The target is a transcriptional regulator from Hyphomicrobiales, possibly a single domain of it: MDGAANDPRTLRYVAEITRKLAKMLSRSRYHMLVYLLEMTAVEADSLADEQDPKRAPEPKRPQSSGG

The starting binder is a nanobody, numbered sequentially along its chain: QVQLQESGGGLVQAGGSLTLSCAVSGLTRSIFATGWFRQAPGKEREFVAAITAAGLLTYYTDSVKGRFTISRDNAKNTVFLQMNSLKPEDTAVYYCAALARVIGVPPLAPENYNYWGQGTQVTVSS

The predicted pose of the binder on its target:
């Protein structure tokens, strides 16, 4: 099992790299790709926060029905 | 917990401008997007504009494109709505909202937003 994939430091690094990728494409016409990269970066930071009890955010809840 | 506080509303003549501010506090790292919605008397709350966490993408409803600009200052956790060329039909209570969950579609639907401010009144007189 690759424990590095669950390490909050790895998740922070994923968020950082993903934000850089989003910025690289930010002036392109690929707006949905930029959007998904931004969402990924925030999710990675949120997951890292859940691994740090002193900084853990409120857990996110799935939407019960479509919007 | 995320708290949102709007400011900058008021009375303005048609053709005028206002800047709305939304101060965001609490667990702000968990916010995926911040949006502005508005509700006129007797109408449903409608999407106005949204900006993603890094500010790389913005979205606008068609009736405000070219007149309104959403922006953010991440150092101050503040989102702005610059409203130019205001019309009487822009009269509404404007709400700031935060999206705090992953969604695979652009952040236009109010039912997907998790946290809401109390609203600020904008009145545009003719």
């Amino acid at each position: 099992m690759d424990g590095a994939a669950n390490d909050p430091r790895t998740l922070r690094y994923v968020a950082e790299i993903t934000r850089k990728l989003a910025k690289m494409l930010s002036r392109s016409r690929y707006h949905m790709l930029v959007y998904l990269l931004e969402m990924t970066a925030v999710e990675a930071d949120s997951l890292a926060d859940e691994q740090d009890p002193k900084r853990a955010p409120e857990p996110k809840r799935p939407q019960s029905s479509g919007g | 917990q995320v708290q949102l506080q709007e400011s900058g509303g008021g009375l303005v003549q048609a053709g005028g401008s206002l800047t709305l501010s939304c101060a965001v506090s609490g667990l702000t790292r968990s916010i995926f997007a911040t949006g502005w919605f508005r509700q006129a008397p007797g109408k449903e709350r409608e999407f106005v504009a949204a900006i993603t966490a890094a500010g790389l993408l913005t979205y606008y409803t068609d009736s405000v494109k070219g007149r309104f600009t959403i922006s953010r200052d991440n150092a101050k956790n503040t989102v702005f709505l610059q409203m130019n060329s205001l019309k009487p039909e822009d009269t509404a209570v404007y709400y700031c909202a935060a999206l705090a969950r992953v969604i695979g579609v652009p952040p236009l639907a109010p039912e997907n937003y998790n946290y809401w401010g109390q609203g600020t009144q904008v009145t545009v007189s003719s």

The site is a helical surface where the target's M32, V34, Y35, M39 and V42 offer nonpolar contact beside the acidic E38, E43, D45 and D49. The binder reaches it with all three CDR loops. Every structure and outcome here is a model's prediction, plausible but untested by experiment.

## Design 1: S30R and neighbors in the sequence

The edits are S30→R/F32→Y/P110→A. In CDR1, S30 grazes target V42, S46 and K60, while F32 lies against M39, V42, E43 and K60. P110 in CDR3 makes no lasting contact.

The combination is predicted to improve binding and becomes the current lead. R30 forms a salt bridge with target E50. Y32 keeps the contacts with M39, V42 and E43 and adds a hydrogen bond to E43, while A110 stays clear. Both CDR1 edits plausibly suit this acidic helix, though neither is tested alone.

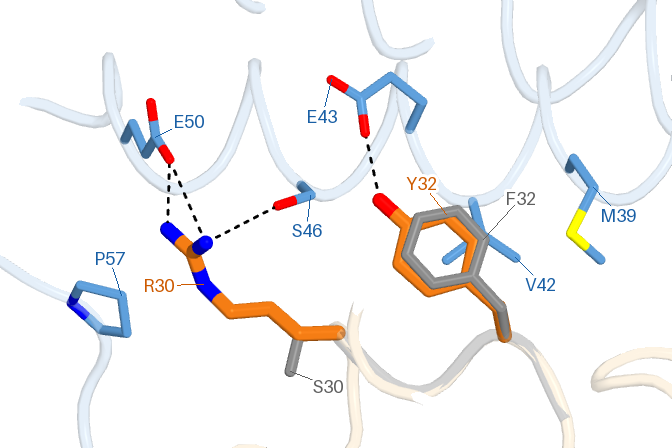
Binder F32→Y and S30→R near target M39, V42, E43 and E50, with old side chains gray, new ones orange and target residues blue. Throughout, dashed lines are the polar contacts of just the one model drawn; the discussion ignores those that don't recur across predictions.

## Design 2: positions 52, 56 and 57

T52→H/L56→S/L57→R rewrites CDR2. T52 touches target Y35 and hydrogen-bonds to E38. L56 rests against A22, K23, S26 and V34, with a backbone hydrogen bond to E38, and L57 covers H31, V34 and Y35.

Predicted affinity falls sharply, and the model cannot place the binder reliably. Replacing both leucines with polar residues probably sacrifices nonpolar contact, and histidine may fit poorly in threonine's place.

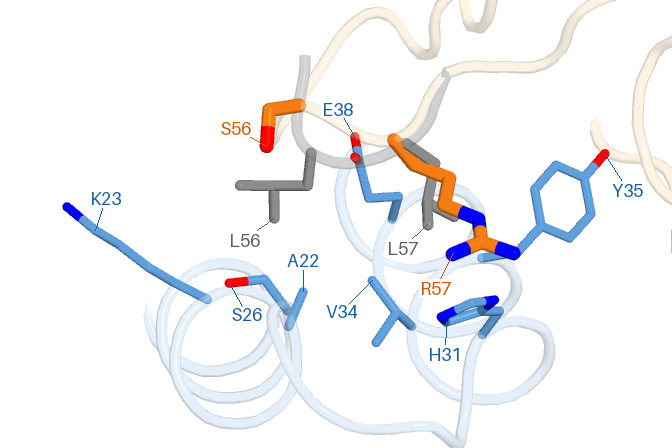
Binder L56→S and L57→R, overlaid on the earlier pose near target A22, V34, Y35 and E38.

## Design 3: positions 54 and 106

In A54→N/P106→L, the CDR2 alanine being replaced bonds to target E38 through its backbone, and the CDR3 proline sits against target M32.

The pair is computed to be strongly unfavorable. N54 adds contact with target R19 and another hydrogen bond to E38, and L106 reaches both M32 and Y35. However, binder Y32 loses its hold on target E43. New local contacts may come at the expense of the fit elsewhere.

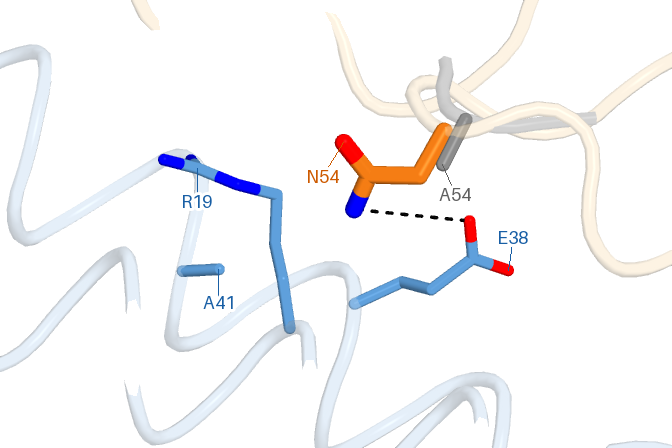
Binder A54→N beside target R19, E38 and A41.

## Design 4: positions 29, 30 and 32

R29→Y/R30→E/Y32→V alters CDR1. R29 pairs with target D49, although it lies near the like-charged R12. R30 pairs with E50, and Y32 contacts M39, V42 and E43.

These edits are predicted to destabilize the complex severely, and no dependable pose emerges. Likely causes are the removal of both arginines and the ring, and the arrival of an acid beside an acidic surface.

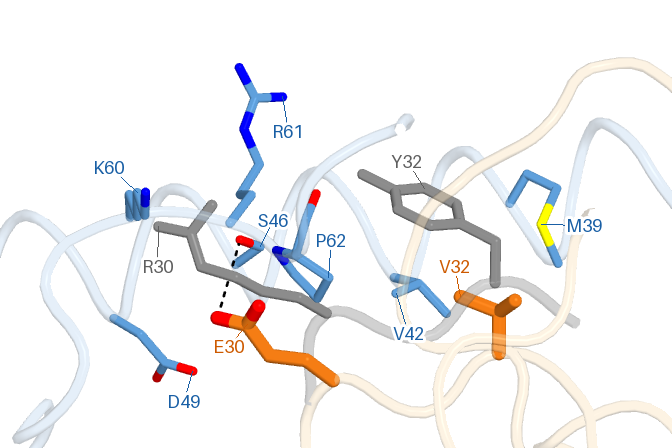
Binder R30→E and Y32→V near target M39, V42, S46 and D49.

## Design 5: position 32

Y32→R is a single edit to the tyrosine that covers target M39 and V42 and hydrogen-bonds to E43.

It is expected to reduce affinity greatly, and the binder's placement becomes uncertain. Arginine could in principle pair with E43, but complementary charge apparently cannot replace a flat ring against the nonpolar neighbors.

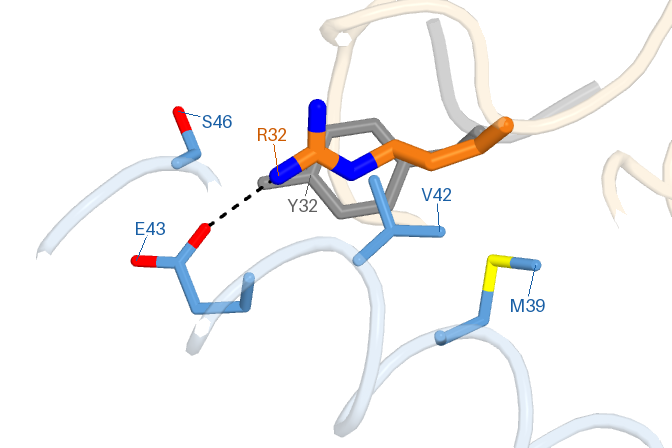
Binder Y32→R with target M39, V42, E43 and S46.

## Design 6: positions 31 and 59

I31→A/Y59→T shrinks two peripheral residues. I31 in CDR1 just brushes target V42, as Y59 in CDR2 does Y35.

Predicted affinity falls. A31 still brushes V42, T59 has no steady partner, and the pose shifts. Binder R29 trades target D49 for E43 and S46, while binder Y32 loses close contact with E43. One of the replaced side chains may help position its loop.

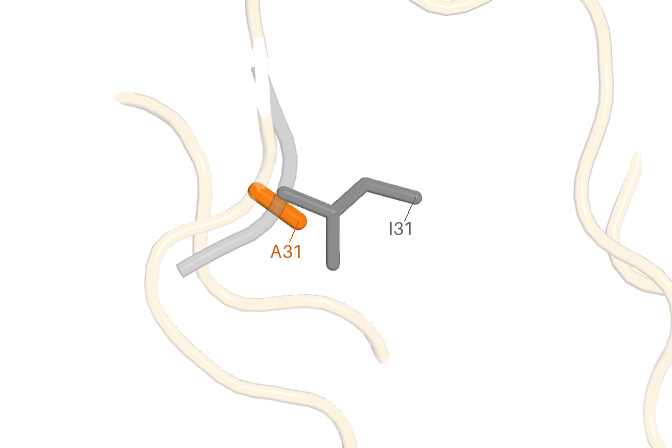
Binder I31→A, with no target residue near enough to draw.

## Design 7: position 109

A109→S adds a hydroxyl to a CDR3 residue that has no consistent contact with the target.

The edit is predicted to stabilize the complex, and this design takes over as the current lead. S109 has no consistent contact either, so the interface does not explain the gain. An effect on loop shape is possible.

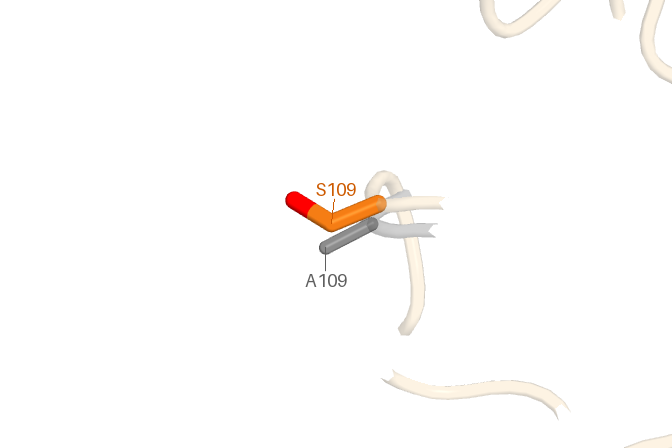
Binder A109→S, with no target residue in drawing range.

## Design 8: positions 28 and 32

T28→N/Y32→E changes a CDR1 threonine with no regular target partner, together with the tyrosine on target M39, V42 and E43.

The result is computed to be highly unfavorable, with no trustworthy pose. Glutamate would remove the ring and bring negative charge toward E43, making it the likelier cause.

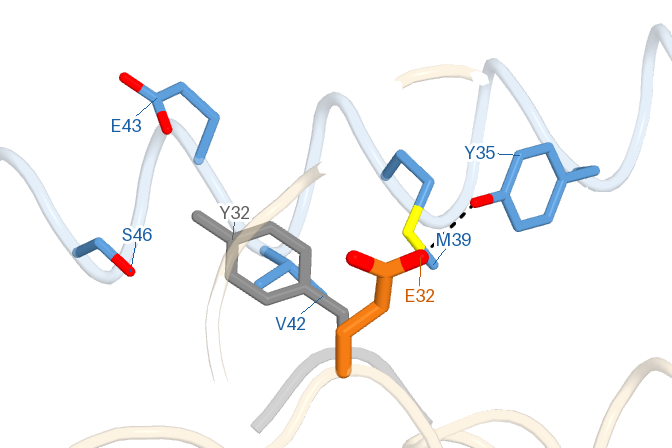
Binder Y32→E near target M39, V42 and E43.

## Design 9: positions 29 and 105

With R29→S/V105→G, the binder gives up an arginine that pairs with target D49 near R12 and R55, and a CDR3 valine whose backbone bonds to target Y35.

This is predicted to impair binding substantially. S29 hydrogen-bonds to D49 and G105 keeps the backbone bond, but binder L56 loses its bond to target E38, and binder T52 and V102 lose contact with Y35 and M39, respectively. Weaker charge attraction or a more flexible CDR3 could be responsible.

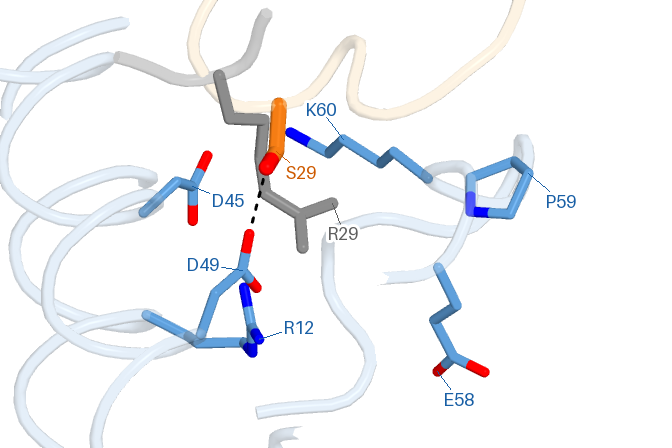
Binder R29→S among target R12, D45 and D49.

## Design 10: position 106

P106→V replaces only the proline resting on target M32.

Predicted affinity drops steeply. V106 merely skims M32 and Y35, and binder Y32, T52 and V102 lose close contact with target E43, E38 and M39, respectively. Since the leucine-containing design also fared badly, proline's restraint on the backbone probably matters more than nonpolar bulk.

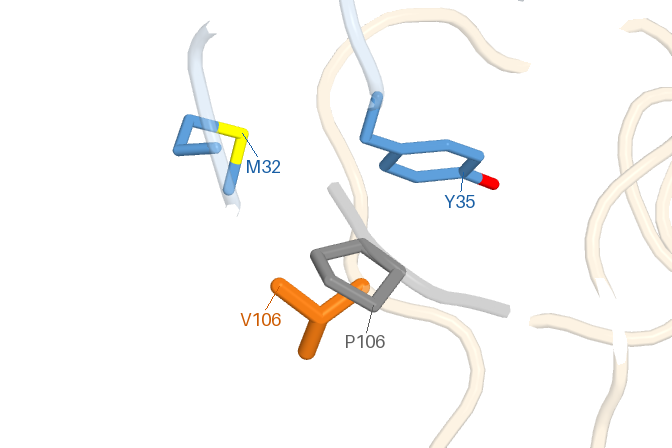
Binder P106→V beside target M32 and Y35.

## Design 11: positions 31 and 32

I31→R/Y32→W enlarges adjacent CDR1 residues. I31 lightly touches target V42, and Y32 spans M39, V42 and E43.

The pair is expected to reduce affinity markedly. R31 remains marginal, W32 finds no steady contact, and binder L56 loses target V34 and its bond to E38. Tryptophan may be too large for this spot, though the arginine could contribute.

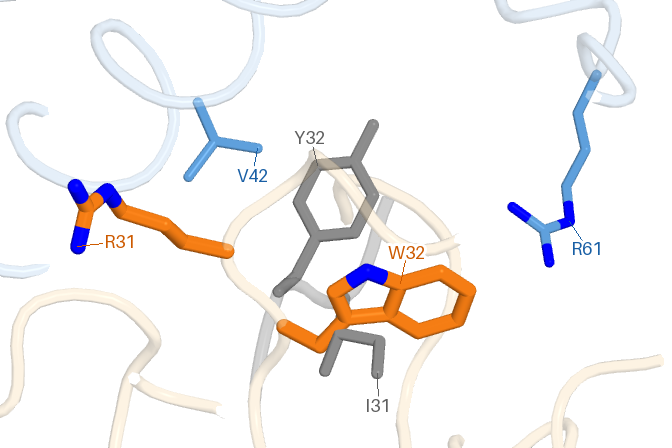
Binder I31→R and Y32→W with target V42 and R61.

## Design 12: positions 29 and 53

R29→Y/A53→Y introduces two rings. R29 forms a salt bridge with target D49, and A53 in CDR2 grazes E38 and V42.

The change is computed to be unfavorable. Y29 lies against D49 and makes a backbone hydrogen bond with S46, while Y53 meets V42. These contacts seem not to repay the lost salt bridge and binder L56's lost contact with target V34.

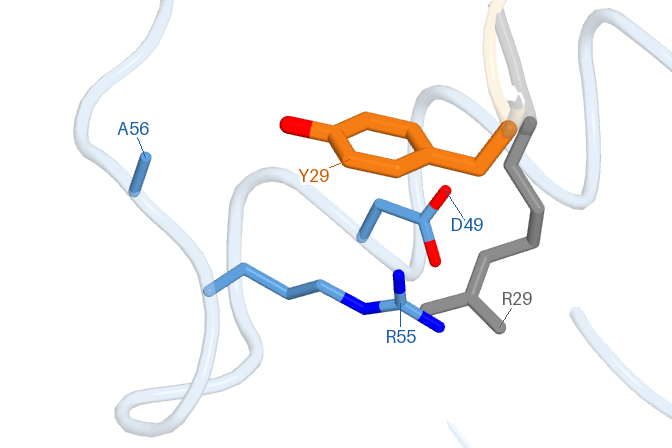
Binder R29→Y near target D49, R55 and A56.

## Design 13: positions 30, 53 and 105

R30→L/A53→Y/V105→M involves every loop. R30 pairs with target E50, A53 sits at the edge of E38 and V42, and V105's backbone bonds to Y35.

Together they are predicted to destabilize the complex greatly, leaving the pose unresolved. Leucine cannot form the salt bridge, and the larger residues may crowd the interface.

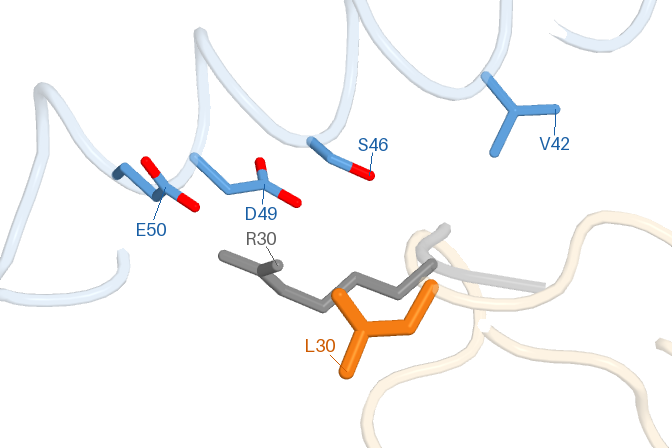
Binder R30→L, overlaid on the earlier pose near target S46, D49 and E50.

## Design 14: positions 32, 54 and 106

Y32→V/A54→S/P106→G replaces the ring on target M39, V42 and E43, the alanine bonded to E38, and the proline on M32.

Predicted affinity falls a long way, and the model settles on no convincing arrangement. Earlier single edits suggest that losing either the tyrosine or the proline could suffice, so little can be learned about serine.

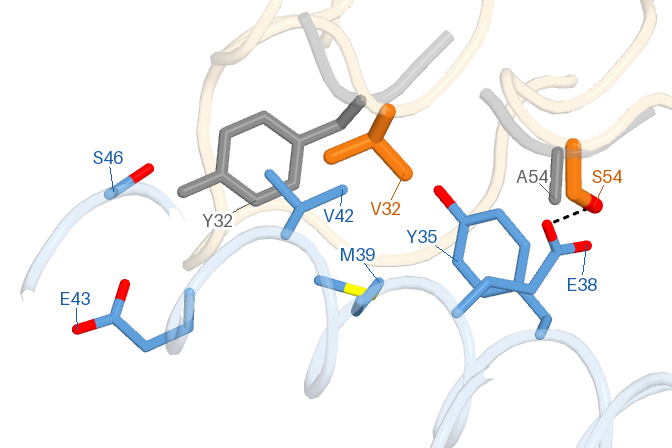
Binder Y32→V and A54→S near target E38, M39, V42 and E43.

## Design 15: positions 55, 59 and 102

The edits are G55→S/Y59→D/V102→L. In CDR2, G55 and Y59 make glancing contact with target E38 and Y35, respectively. V102 in CDR3 leans on M39.

This set is predicted to impair binding severely. S55 and L102 keep similar contacts and D59 has none that persist, but binder T52's close contact and L56's backbone bond with target E38 disappear. Replacing glycine may distort the CDR2 turn, although the added charge or bulk could also matter.

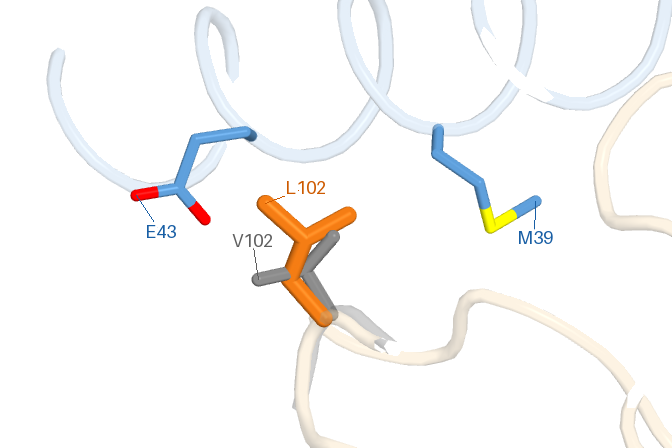
Binder V102→L beside target M39 and E43.

## Design 16: positions 59 and 102

Y59→M/V102→A changes the tyrosine at the fringe of target Y35 and the valine against target M39.

The pair is expected to enhance affinity greatly and becomes the current lead. M59 makes no lasting contact, and A102 only skims M39 and E43. Binder R30 takes over from R29 in pairing with target D49, also touching D45 and approaching R12, while binder L56 loses target V34. A smaller residue at 102 may let the loops settle better, but the contacts do not clearly explain the gain, and neither edit is isolated.

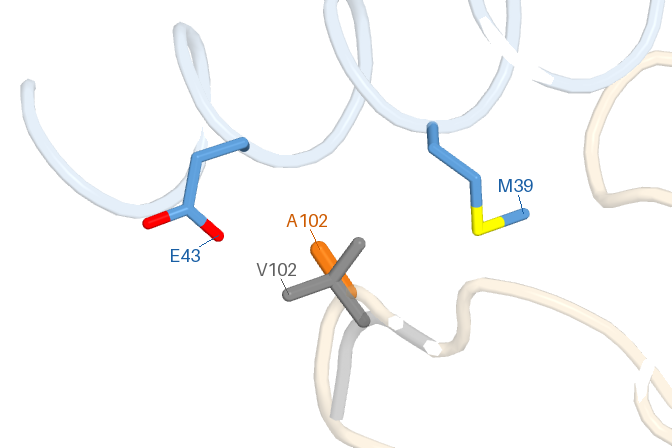
Binder V102→A beside target M39 and E43.

## Design 17: positions 32 and 103

Y32→I/I103→V exchanges the tyrosine on target M39, V42 and E43, and shortens a CDR3 residue whose backbone bonds to target Y35.

The outcome is computed to be very unfavorable. I32 touches Y35, M39 and V42 but cannot hydrogen-bond to E43 with its side chain, and V103 loses the backbone bond. Binder R29 replaces R30 at target D45 and D49. Nonpolar contact alone seems not to make up for the missing bonds.

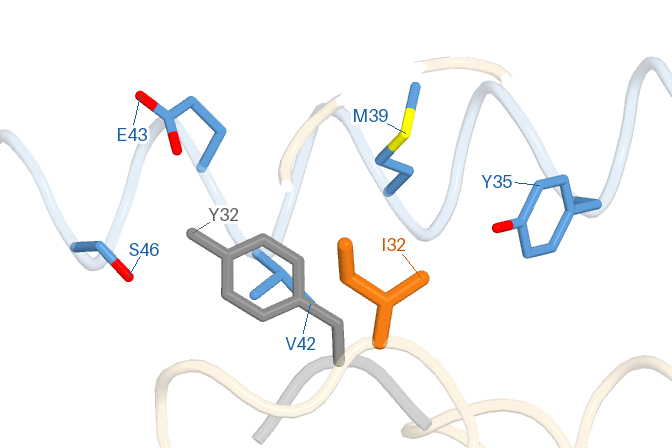
Binder Y32→I with target Y35, M39, V42 and E43.

## Design 18: positions 32, 55 and 102

Y32→L/G55→D/A102→F alters the tyrosine bonded to target E43, the glycine bordering E38, and the alanine near M39 and E43.

Predicted affinity falls heavily, with no reliable pose. Each edit is a plausible cause: leucine lacks the ring and hydroxyl, aspartate may repel E38, and phenylalanine may crowd M39.

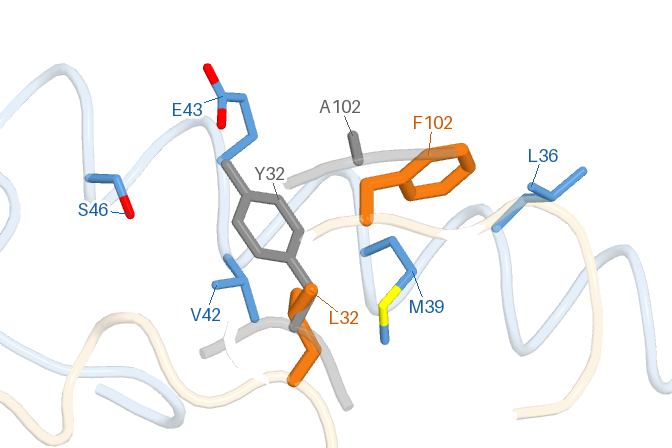
Binder Y32→L and A102→F near target M39, V42 and E43.

## What the target wants

The best overall is design 16, carrying S30→R/F32→Y/Y59→M/V102→A/A109→S/P110→A. It is confidently modelled and predicted to bind far better than the start: QVQLQESGGGLVQAGGSLTLSCAVSGLTRRIYATGWFRQAPGKEREFVAAITAAGLLTMYTDSVKGRFTISRDNAKNTVFLQMNSLKPEDTAVYYCAALARAIGVPPLSAENYNYWGQGTQVTVSS

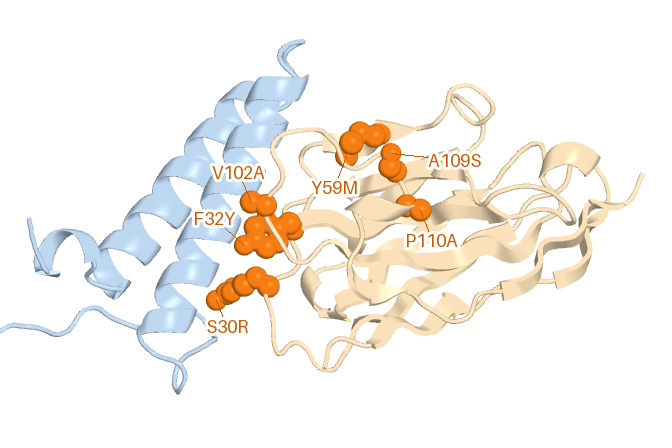
The final complex, with the target pale blue, the binder pale orange and the changed side chains as orange spheres.

In CDR1, the predictions favor tyrosine at binder position 32, covering target M39 and V42 while hydrogen-bonding to E43. They also favor arginine at 30, and probably 29, facing the acidic stretch around target D49.

In CDR2, they favor keeping the hydrogen bonds from binder T52 and the backbones of A54 and L56 to target E38. Leucines at 56 and 57 supply nonpolar contact with target A22, K23, S26, H31 and Y35.

In CDR3, the backbones of binder I103 and V105 bond to target Y35, and the prolines at 106 and 107 rest against it, with P106 also meeting target M32. Serine is favored at 109, and alanine at 102 when paired with methionine at 59.

The predictions argue against replacing binder Y32 or P106. Less certainly, because these edits came in groups, they disfavor acids near the target's acidic residues, added bulk at binder 53 or 102, and the loss of binder G55.